Designing a minibinder for the ferric uptake regulation protein

This site on the bacterial ferric uptake regulation protein posed a problem of mixed chemistry. Its helices and loops set hydrophobic side chains among lysines, arginines and exposed backbone, so a binder had to cover greasy surface without leaving the neighbouring polar groups short of partners.

The target sequence: MEKYREIGLKLTPQRLAILNYLDGNKEHPSAEDIYKAVSKKFPMMSFATVYNTLETLRQRGSLIELTIDPDKKRFDPNTKPHHHLICVKCKKIVDIYGDYKLPISNSDKEGFEIIGNHIEFYGICLKCKKGGGE

The starting minibinder, 94 residues long: GRAEELYELMKELAGDNFEKIFGNISKETFERLLERVIRAVEEEEEEEEPDYLEYFELFLKLAAKENPDFLEKVKKLSDSELLNILVVFVEAVQ

Predicted complex (target, then binder):
């Protein structure tokens, strides 16, 4: 219960629908994707409610904003350390997990203690390699 | 909405999660506690959208007084399981 108290959101049925849609979601939805999904149950829900809920979740660390596509912000409800594969053609995002240690020379470290990383791998997904990805 | 009808709805919608958290609470006790929460929601005068977290916490507190094992069961729930029960609870009491 303290997790939901720490978010600081008043838990209305509409906001619970947004949280429920996000829970375990691996599609990296945009705000528009979320709005379309939840407005089926709550037709009077505004875009503003969706955007404000997402922003609150992001500010509290319960949601990651993905800025890969500058025209269309997407969100990742998985806040555990992980990495992404990103298709440069269709913008598909795939979660990957692993400990990818990348050596950094001592001169490049600038005296930093390295405690982790988050890696974005850019490529072309299987569907786009077959010519059907967009 | 009656408490008995809402008990059956919550049991149906929550499935295995319902038994994980509420299996040691009798149907009669569950209905009585839910009725207290429903009355508290109905006395809320407001405004469109009450904060159902407060009402859910009230329900859990009342259930813990009736069954001391209850809080340990709640603590063992994953975040997804807890969210599912909370969604079902709000659907039942709104």
């Amino acid at each position: 219960m303290e997790k939901y108290r720490e978010i600081g959101l008043k838990l209305t049925p509409q906001r619970l629908a947004i949280l429920n849609y996000l829970d375990g979601n691996k599609e990296h939805p945009s705000a528009e994707d979320i709005y379309k999904a939840v407005s089926k149950k709550f037709p009077m829900m505004s875009f503003a409610t969706v955007y404000n809920t997402l922003e609150t979740l992001r500010q509290r660390g319960s949601l990651i904003e993905l800025t890969i596509d500058p025209d269309k912000k997407r969100f990742d409800p998985n806040t555990k350390p992980h990495h992404h594969l990103i298709c440069v053609k269709c913008k598909k995002i795939v979660d990957i997990y692993g400990d990818y240690k990348l050596p950094i020379s001592n001169s490049d470290k600038e005296g930093f203690e390295i405690i982790g990383n988050h890696i974005e791998f850019y490529g072309i997904c299987l569907k786009c390699k077959k010519g059907g990805g967009e | 909405g009656r408490a008995e009808e809402l008990y059956e709805l919550m049991k149906e919608l929550a499935g295995d999660n319902f038994e994980k958290i509420f299996g040691n609470i009798s149907k009669e006790t569950f209905e009585r506690l839910l009725e207290r929460v429903i009355r508290a929601v109905e006395e809320e005068e407001e405004e469109e959208e009450p904060d159902y977290l407060e009402y859910f916490e009230l329900f859990l507190k009342l259930a813990a007084k009736e069954n001391p094992d209850f809080l340990e069961k709640v603590k063992k729930l994953s975040d997804s399981e807890l969210l599912n029960i909370l969604v079902v609870f709000v659907e039942a009491v709104q």

Binder helix 4 lay against the target's first residues, helix 6 reached across target Y4, L16, L19 and N20, and an acidic binder loop ran beside target K10 to T12. Each variant was made from the best design at that point, the parent sequence, and compared with it. All structures and outcomes came from computation, and none from experiment.

1. With E57K+D79R+E91Y, the modelled interface deteriorated and the parent sequence stayed. Binder E57 in helix 4, and D79 and E91 in helix 6, had formed salt bridges with target R5, K3 and K41, respectively. The variant could not be placed reliably. Removing three acids and setting two positive charges opposite basic residues probably spoiled the electrostatic match, though no single mutation could be blamed.

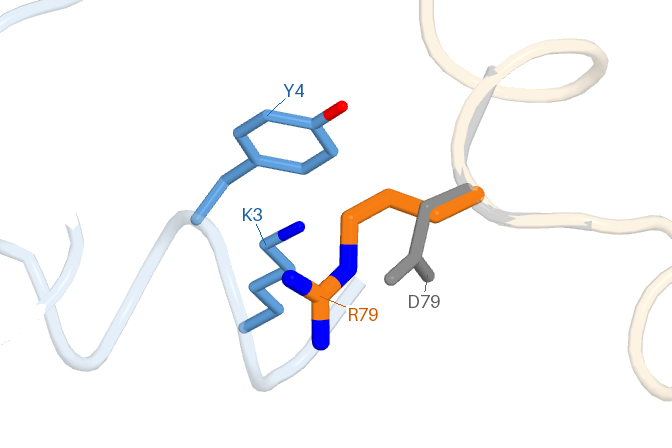
D79R near target K3 and Y4, overlaid on the parent's pose, with the old side chain gray, the new one orange and target residues blue. Throughout, dashed lines are the polar contacts of just the one model drawn; the text counts only contacts that most of the models share.

2. V87W, in helix 6, was expected to reduce affinity and was dropped. The valine had rested against target N20, whereas the tryptophan left the binding mode uncertain. A two-ring indole may simply have been too large for the space beside the target helix.

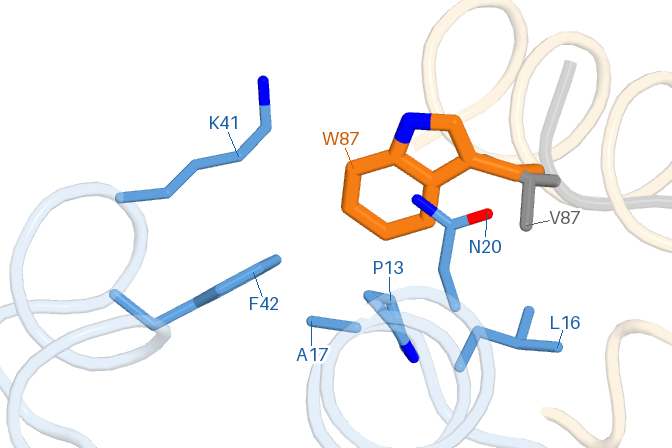
V87W among target P13, L16, A17, N20, K41 and F42.

3. L82Q, also in helix 6, improved the modelled interface. Leucine had offered target M1 only a nonpolar contact, while glutamine hydrogen-bonded to that residue's backbone. Satisfying a main-chain polar group plausibly explained the gain, which came even though binder D79 lost its packing against target K3. Q82 entered the parent sequence.

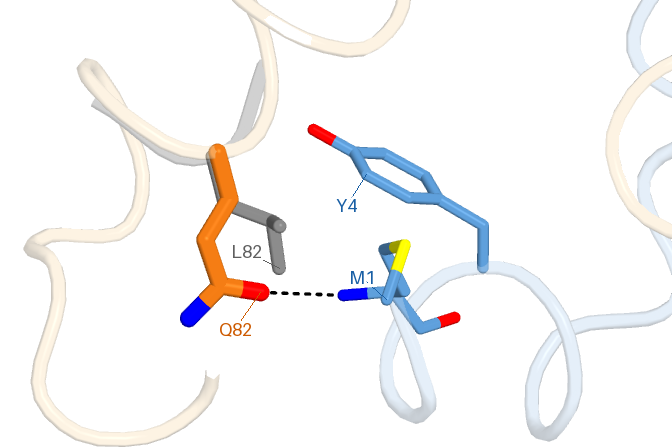
L82Q beside target M1 and Y4.

4. L53I+S80H+L83A was expected to reduce affinity sharply and was discarded. In helix 4, binder L53 had nestled among target M1, Y4, R5 and L11. In helix 6, S80 had hydrogen-bonded to target D23, and L83 had covered target L19 and D23. No dependable arrangement emerged, perhaps because one leucine was reshaped, another shortened and a small polar partner enlarged all at once.

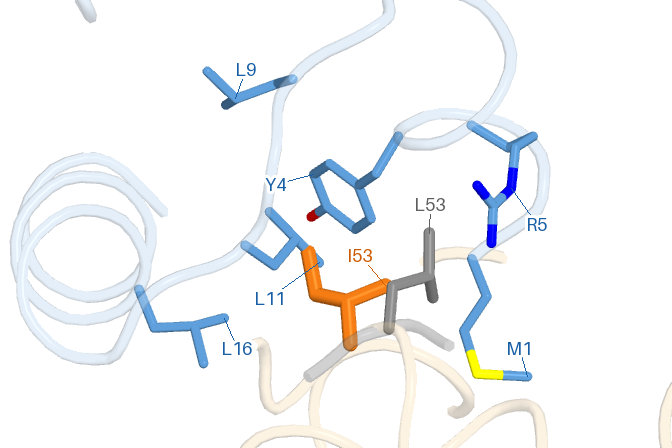
L53I overlaid on the parent's pose, with target M1, Y4, R5 and L11.

5. Under the loop mutations E47D+E49D+D51Y, the modelled interface deteriorated severely, and none was kept. Binder E47 had only grazed target K10, but E49 had engaged target K10 and T12 and formed a salt bridge with target R15. Binder D51 had lain against target K10 and hydrogen-bonded to the backbone of target L11. With the variant's placement unresolved, either the shorter acids or the new ring could have been responsible.

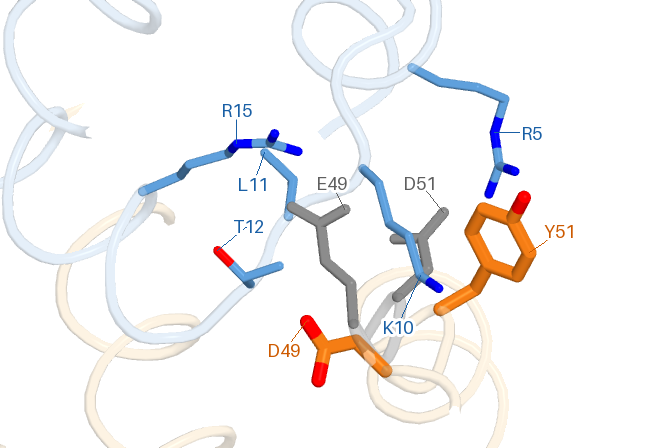
E49D+D51Y near target K10, L11, T12 and R15.

6. D51Y alone was expected to reduce affinity greatly and was rejected. This one mutation sufficed to leave the complex without a well-defined geometry. Aspartate can accept a backbone hydrogen bond at short reach while complementing a nearby lysine, and a long, neutral tyrosine presumably could not do the same for target L11 and K10.

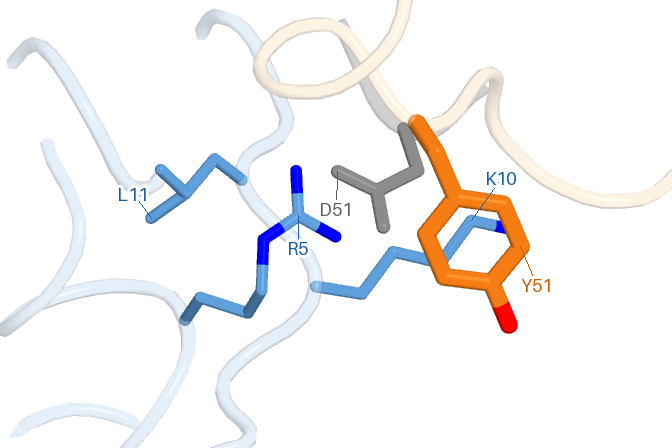
D51Y beside target R5, K10 and L11.

7. Y52F+D79G+L83F brought a large deterioration in the modelled interface, so the parent sequence stood. Binder Y52 in helix 4 had contacted target P13 and shared a main-chain hydrogen bond with target L11, both possible in principle for phenylalanine. In helix 6, D79 had just brushed target K3, and L83 had sat against target L19 and D23. Glycine might have loosened that helix, or the ring at 83 might have crowded the target, but there was no trustworthy placement to judge from.

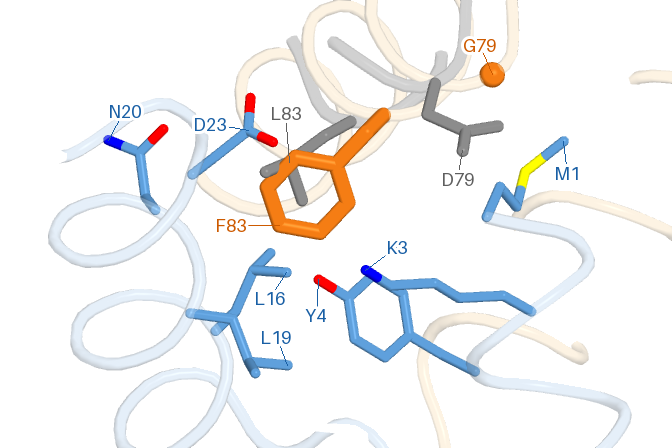
D79G+L83F with target K3, Y4, L19 and D23 among the surrounding residues.

8. For E49W+Q82V+V87N, a steep reduction in affinity was expected, and the variant was set aside. Valine could not reproduce the side-chain hydrogen bond from binder Q82 to target M1. Tryptophan removed the loop charge facing target R15, and asparagine replaced the nonpolar contact with target N20. Any of these might have mattered, since the new contacts could not be established.

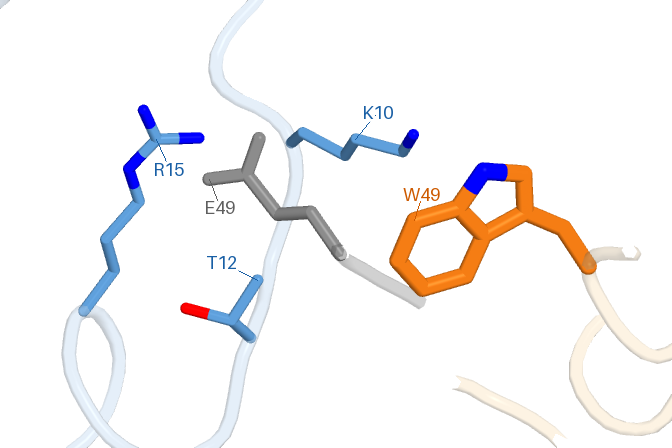
E49W overlaid on the parent's pose, near target K10, T12 and R15.

9. E47P+K75E+V87I was expected to enhance affinity, and all three mutations were carried forward. Binder I87 kept the contact with target N20 using one more carbon, possibly a snugger fit. Neither P47 in the loop nor E75 in helix 5 touched the target consistently. Meanwhile, binder E46 gained a salt bridge with target K10, and binder E49 lost its backbone hydrogen bond to that lysine and its contact with target T12. The benefit could not be traced to one mutation.

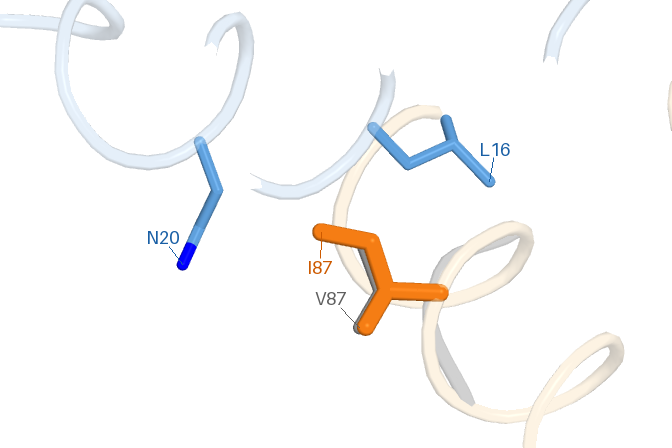
V87I beside target L16 and N20.

10. D51Y, tried on this new parent sequence, again made the modelled interface deteriorate severely. The aspartate had still held target K10 and the backbone of L11, and with tyrosine the binder found no settled position. The changes nearby had apparently done nothing to accommodate a ring, and D51 was retained.

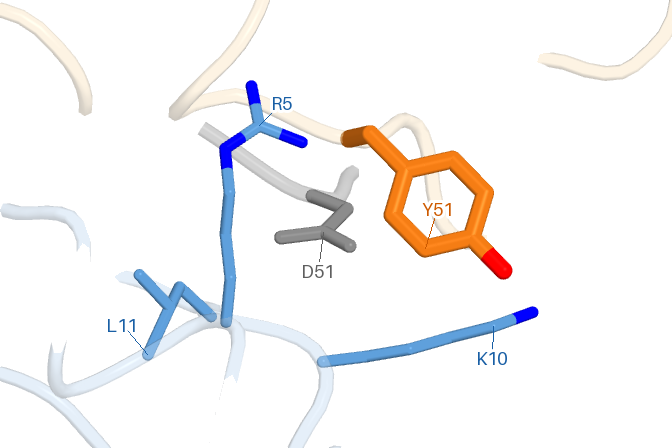
D51Y in the P47-containing loop, near target R5, K10 and L11.

11. With E48D+P50I+V90T, the modelled interface improved greatly, and this variant became the parent sequence. In the loop, D48 made a glancing contact with target T12, while I50, like the proline, only skimmed target L11 and T12. In helix 6, T90 met target L16 as the similarly shaped valine had. Binder D79 regained its packing against target K3, but binder E46 and E49 lost their salt bridges to target K10 and R15. These contacts did not explain so large a gain, although replacing proline may have let the loop relax.

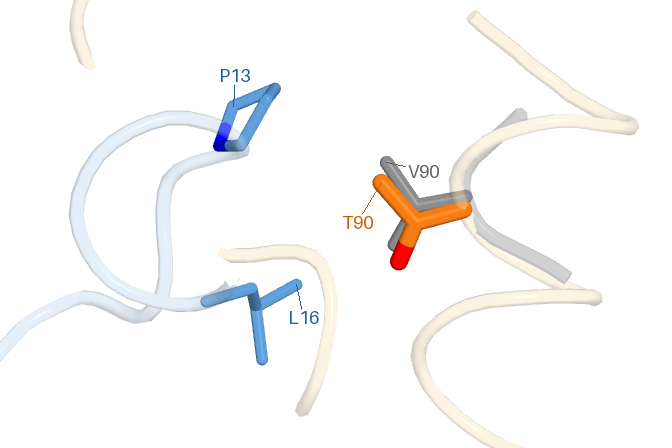
V90T beside target P13 and L16.

12. E57L+N84Q+L86I left expected affinity about unchanged and was not adopted. Binder L57 traded the salt bridge with target R5 for packing against it. In helix 6, Q84 added a hydrogen bond to target N20, and I86 reached target Y4 as well as M1 and L16. Target M1 gained a contact with binder E75 and lost one with binder L53. Gains and losses may have cancelled.

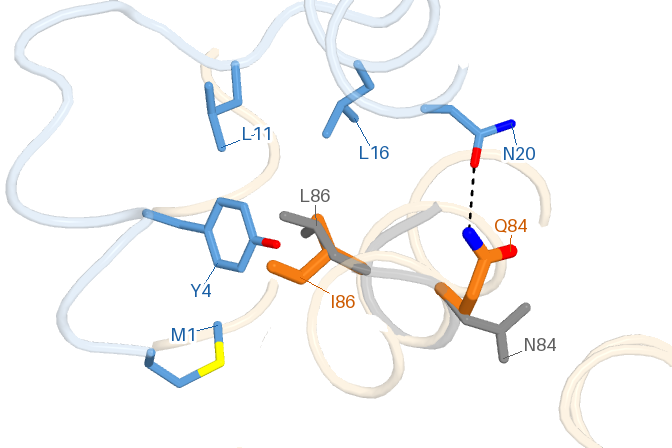
N84Q+L86I with target M1, Y4, L11, L16 and N20.

13. After R36E+V41L+L86I, the modelled interface was much the same, and the parent sequence remained. Binder positions 36 and 41, in helix 3, had no lasting contact with the target before or after. Binder I86 preserved leucine's contacts with target M1 and L16, while binder L53 lost touch with target M1 at no evident net cost.

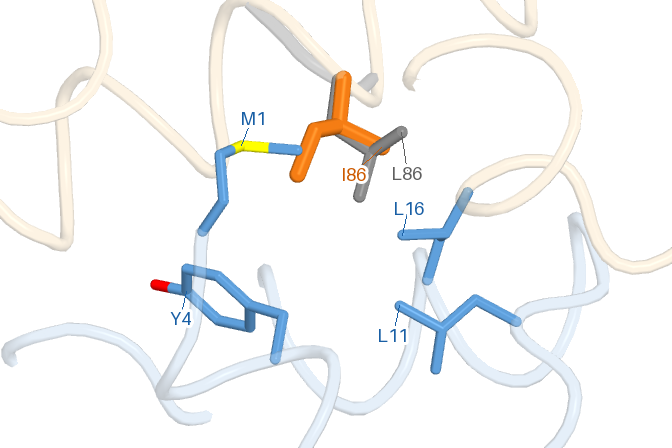
L86I in the triple variant, with target M1, Y4, L11 and L16.

14. L86I by itself made no appreciable difference to expected affinity and was not kept. Both isomers lay against target M1 and L16, which suggested that this patch accepted an aliphatic side chain of that size with either branching pattern.

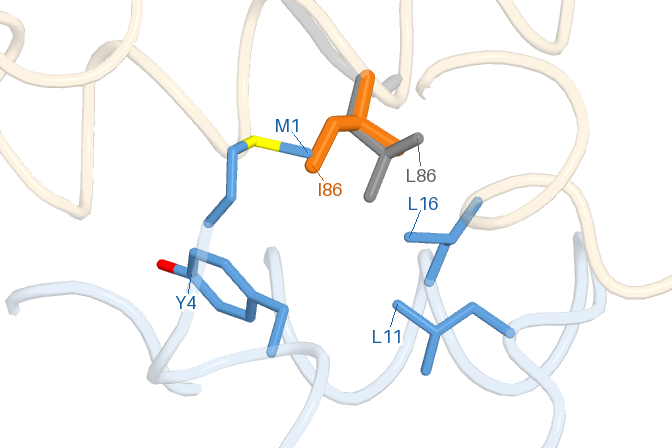
L86I alone, with target M1, Y4, L11 and L16.

15. D51E+E57K+L86F caused the modelled interface to deteriorate markedly and went no further. Glutamate kept the charge at binder position 51 but may have overshot the backbone of target L11. Lysine put a like charge opposite target R5, and phenylalanine added bulk beside target M1 and L16. All three were plausible causes, and the uncertain geometry of the complex could not separate them.

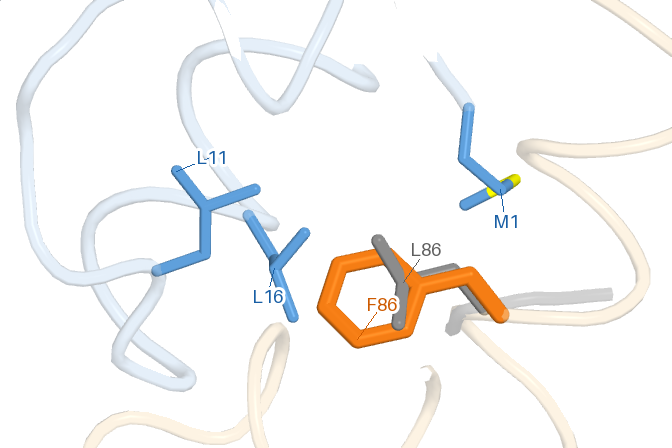
L86F overlaid on the parent's pose, near target M1, L11 and L16.

16. Y55P was expected to reduce affinity substantially, so tyrosine stayed. Neither residue made a persistent target contact, and the only contact change was a regained backbone hydrogen bond from binder E49 to target K10. The likely cause lay within the binder: proline lacks the amide hydrogen that a helix uses, and it may have disturbed helix 4, which presented Y52, L53, F56 and E57 to the target.

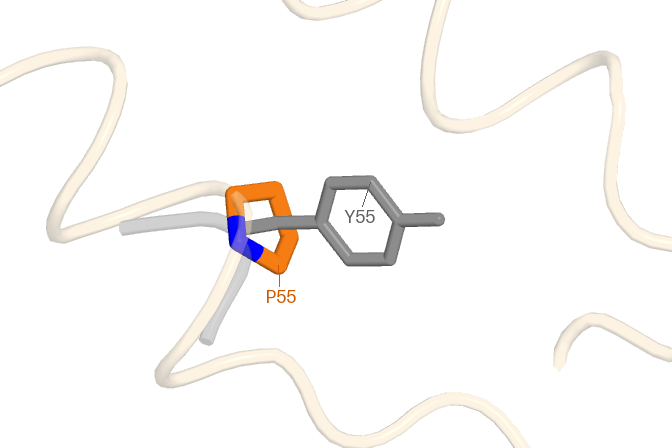
Y55P, with no target residue near enough to be drawn.

17. I50Q+E57Q+E75I produced a major deterioration in the modelled interface and was not taken up. Binder I50 had lightly touched target L11 and T12, E75 had lacked a stable target partner, and E57 had paired with target R5. The variant's position could not be pinned down. Losing the salt bridge may have contributed, but the variant containing E57L had lost it without net harm, so that loss alone was an incomplete explanation.

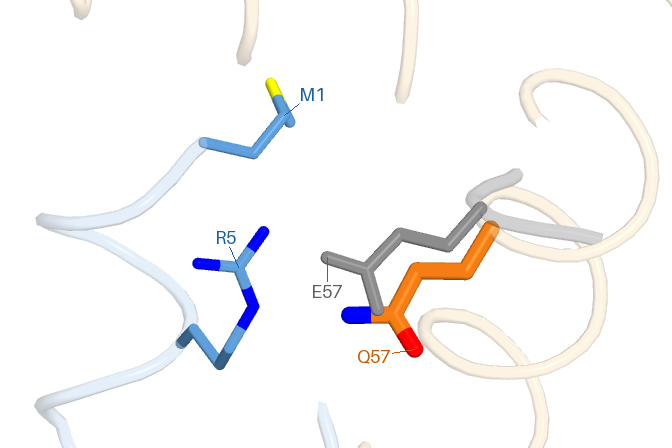
E57Q overlaid on the parent's pose, beside target M1 and R5.

The best design overall was variant 11, which carried E47P+E48D+P50I+K75E+L82Q+V87I+V90T. Together these mutations were expected to enhance affinity greatly over the starting design.

Its sequence: GRAEELYELMKELAGDNFEKIFGNISKETFERLLERVIRAVEEEEEPDEIDYLEYFELFLKLAAKENPDFLEKVEKLSDSEQLNILIVFTEAVQ

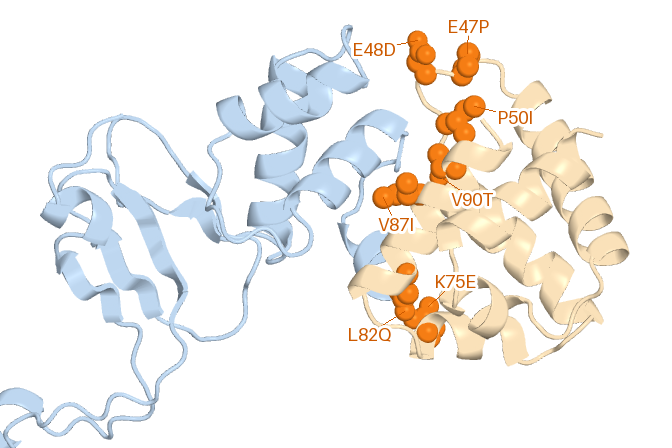
The whole final complex, with the target pale blue, the binder pale orange and the side chains that differ from the start as orange spheres.

The predictions favored a hydrophobic centre with well-placed polar partners around it. Binder L53 and F56 in helix 4, with L83 and L86 in helix 6, together covered target M1, Y4, L11, L16 and L19, and isoleucine served equally at 86. The best design set I87 against target N20 and T90 against target L16, though neither was tested alone. Target backbone was met by a short aspartate at binder position 51, the main chain of binder Y52 and a glutamine at 82. Around the edge, binder S80 hydrogen-bonded to target D23, and acids at 57, 79 and 91 answered target R5, K3 and K41.

The predictions most clearly disfavored tyrosine at binder position 51, tryptophan at 87 and proline at 55 within helix 4. Less directly, because the mutations came in groups, they argued against facing the target's basic residues with positive charges, or changing the size and shape of the binder's leucines at 53 and 83.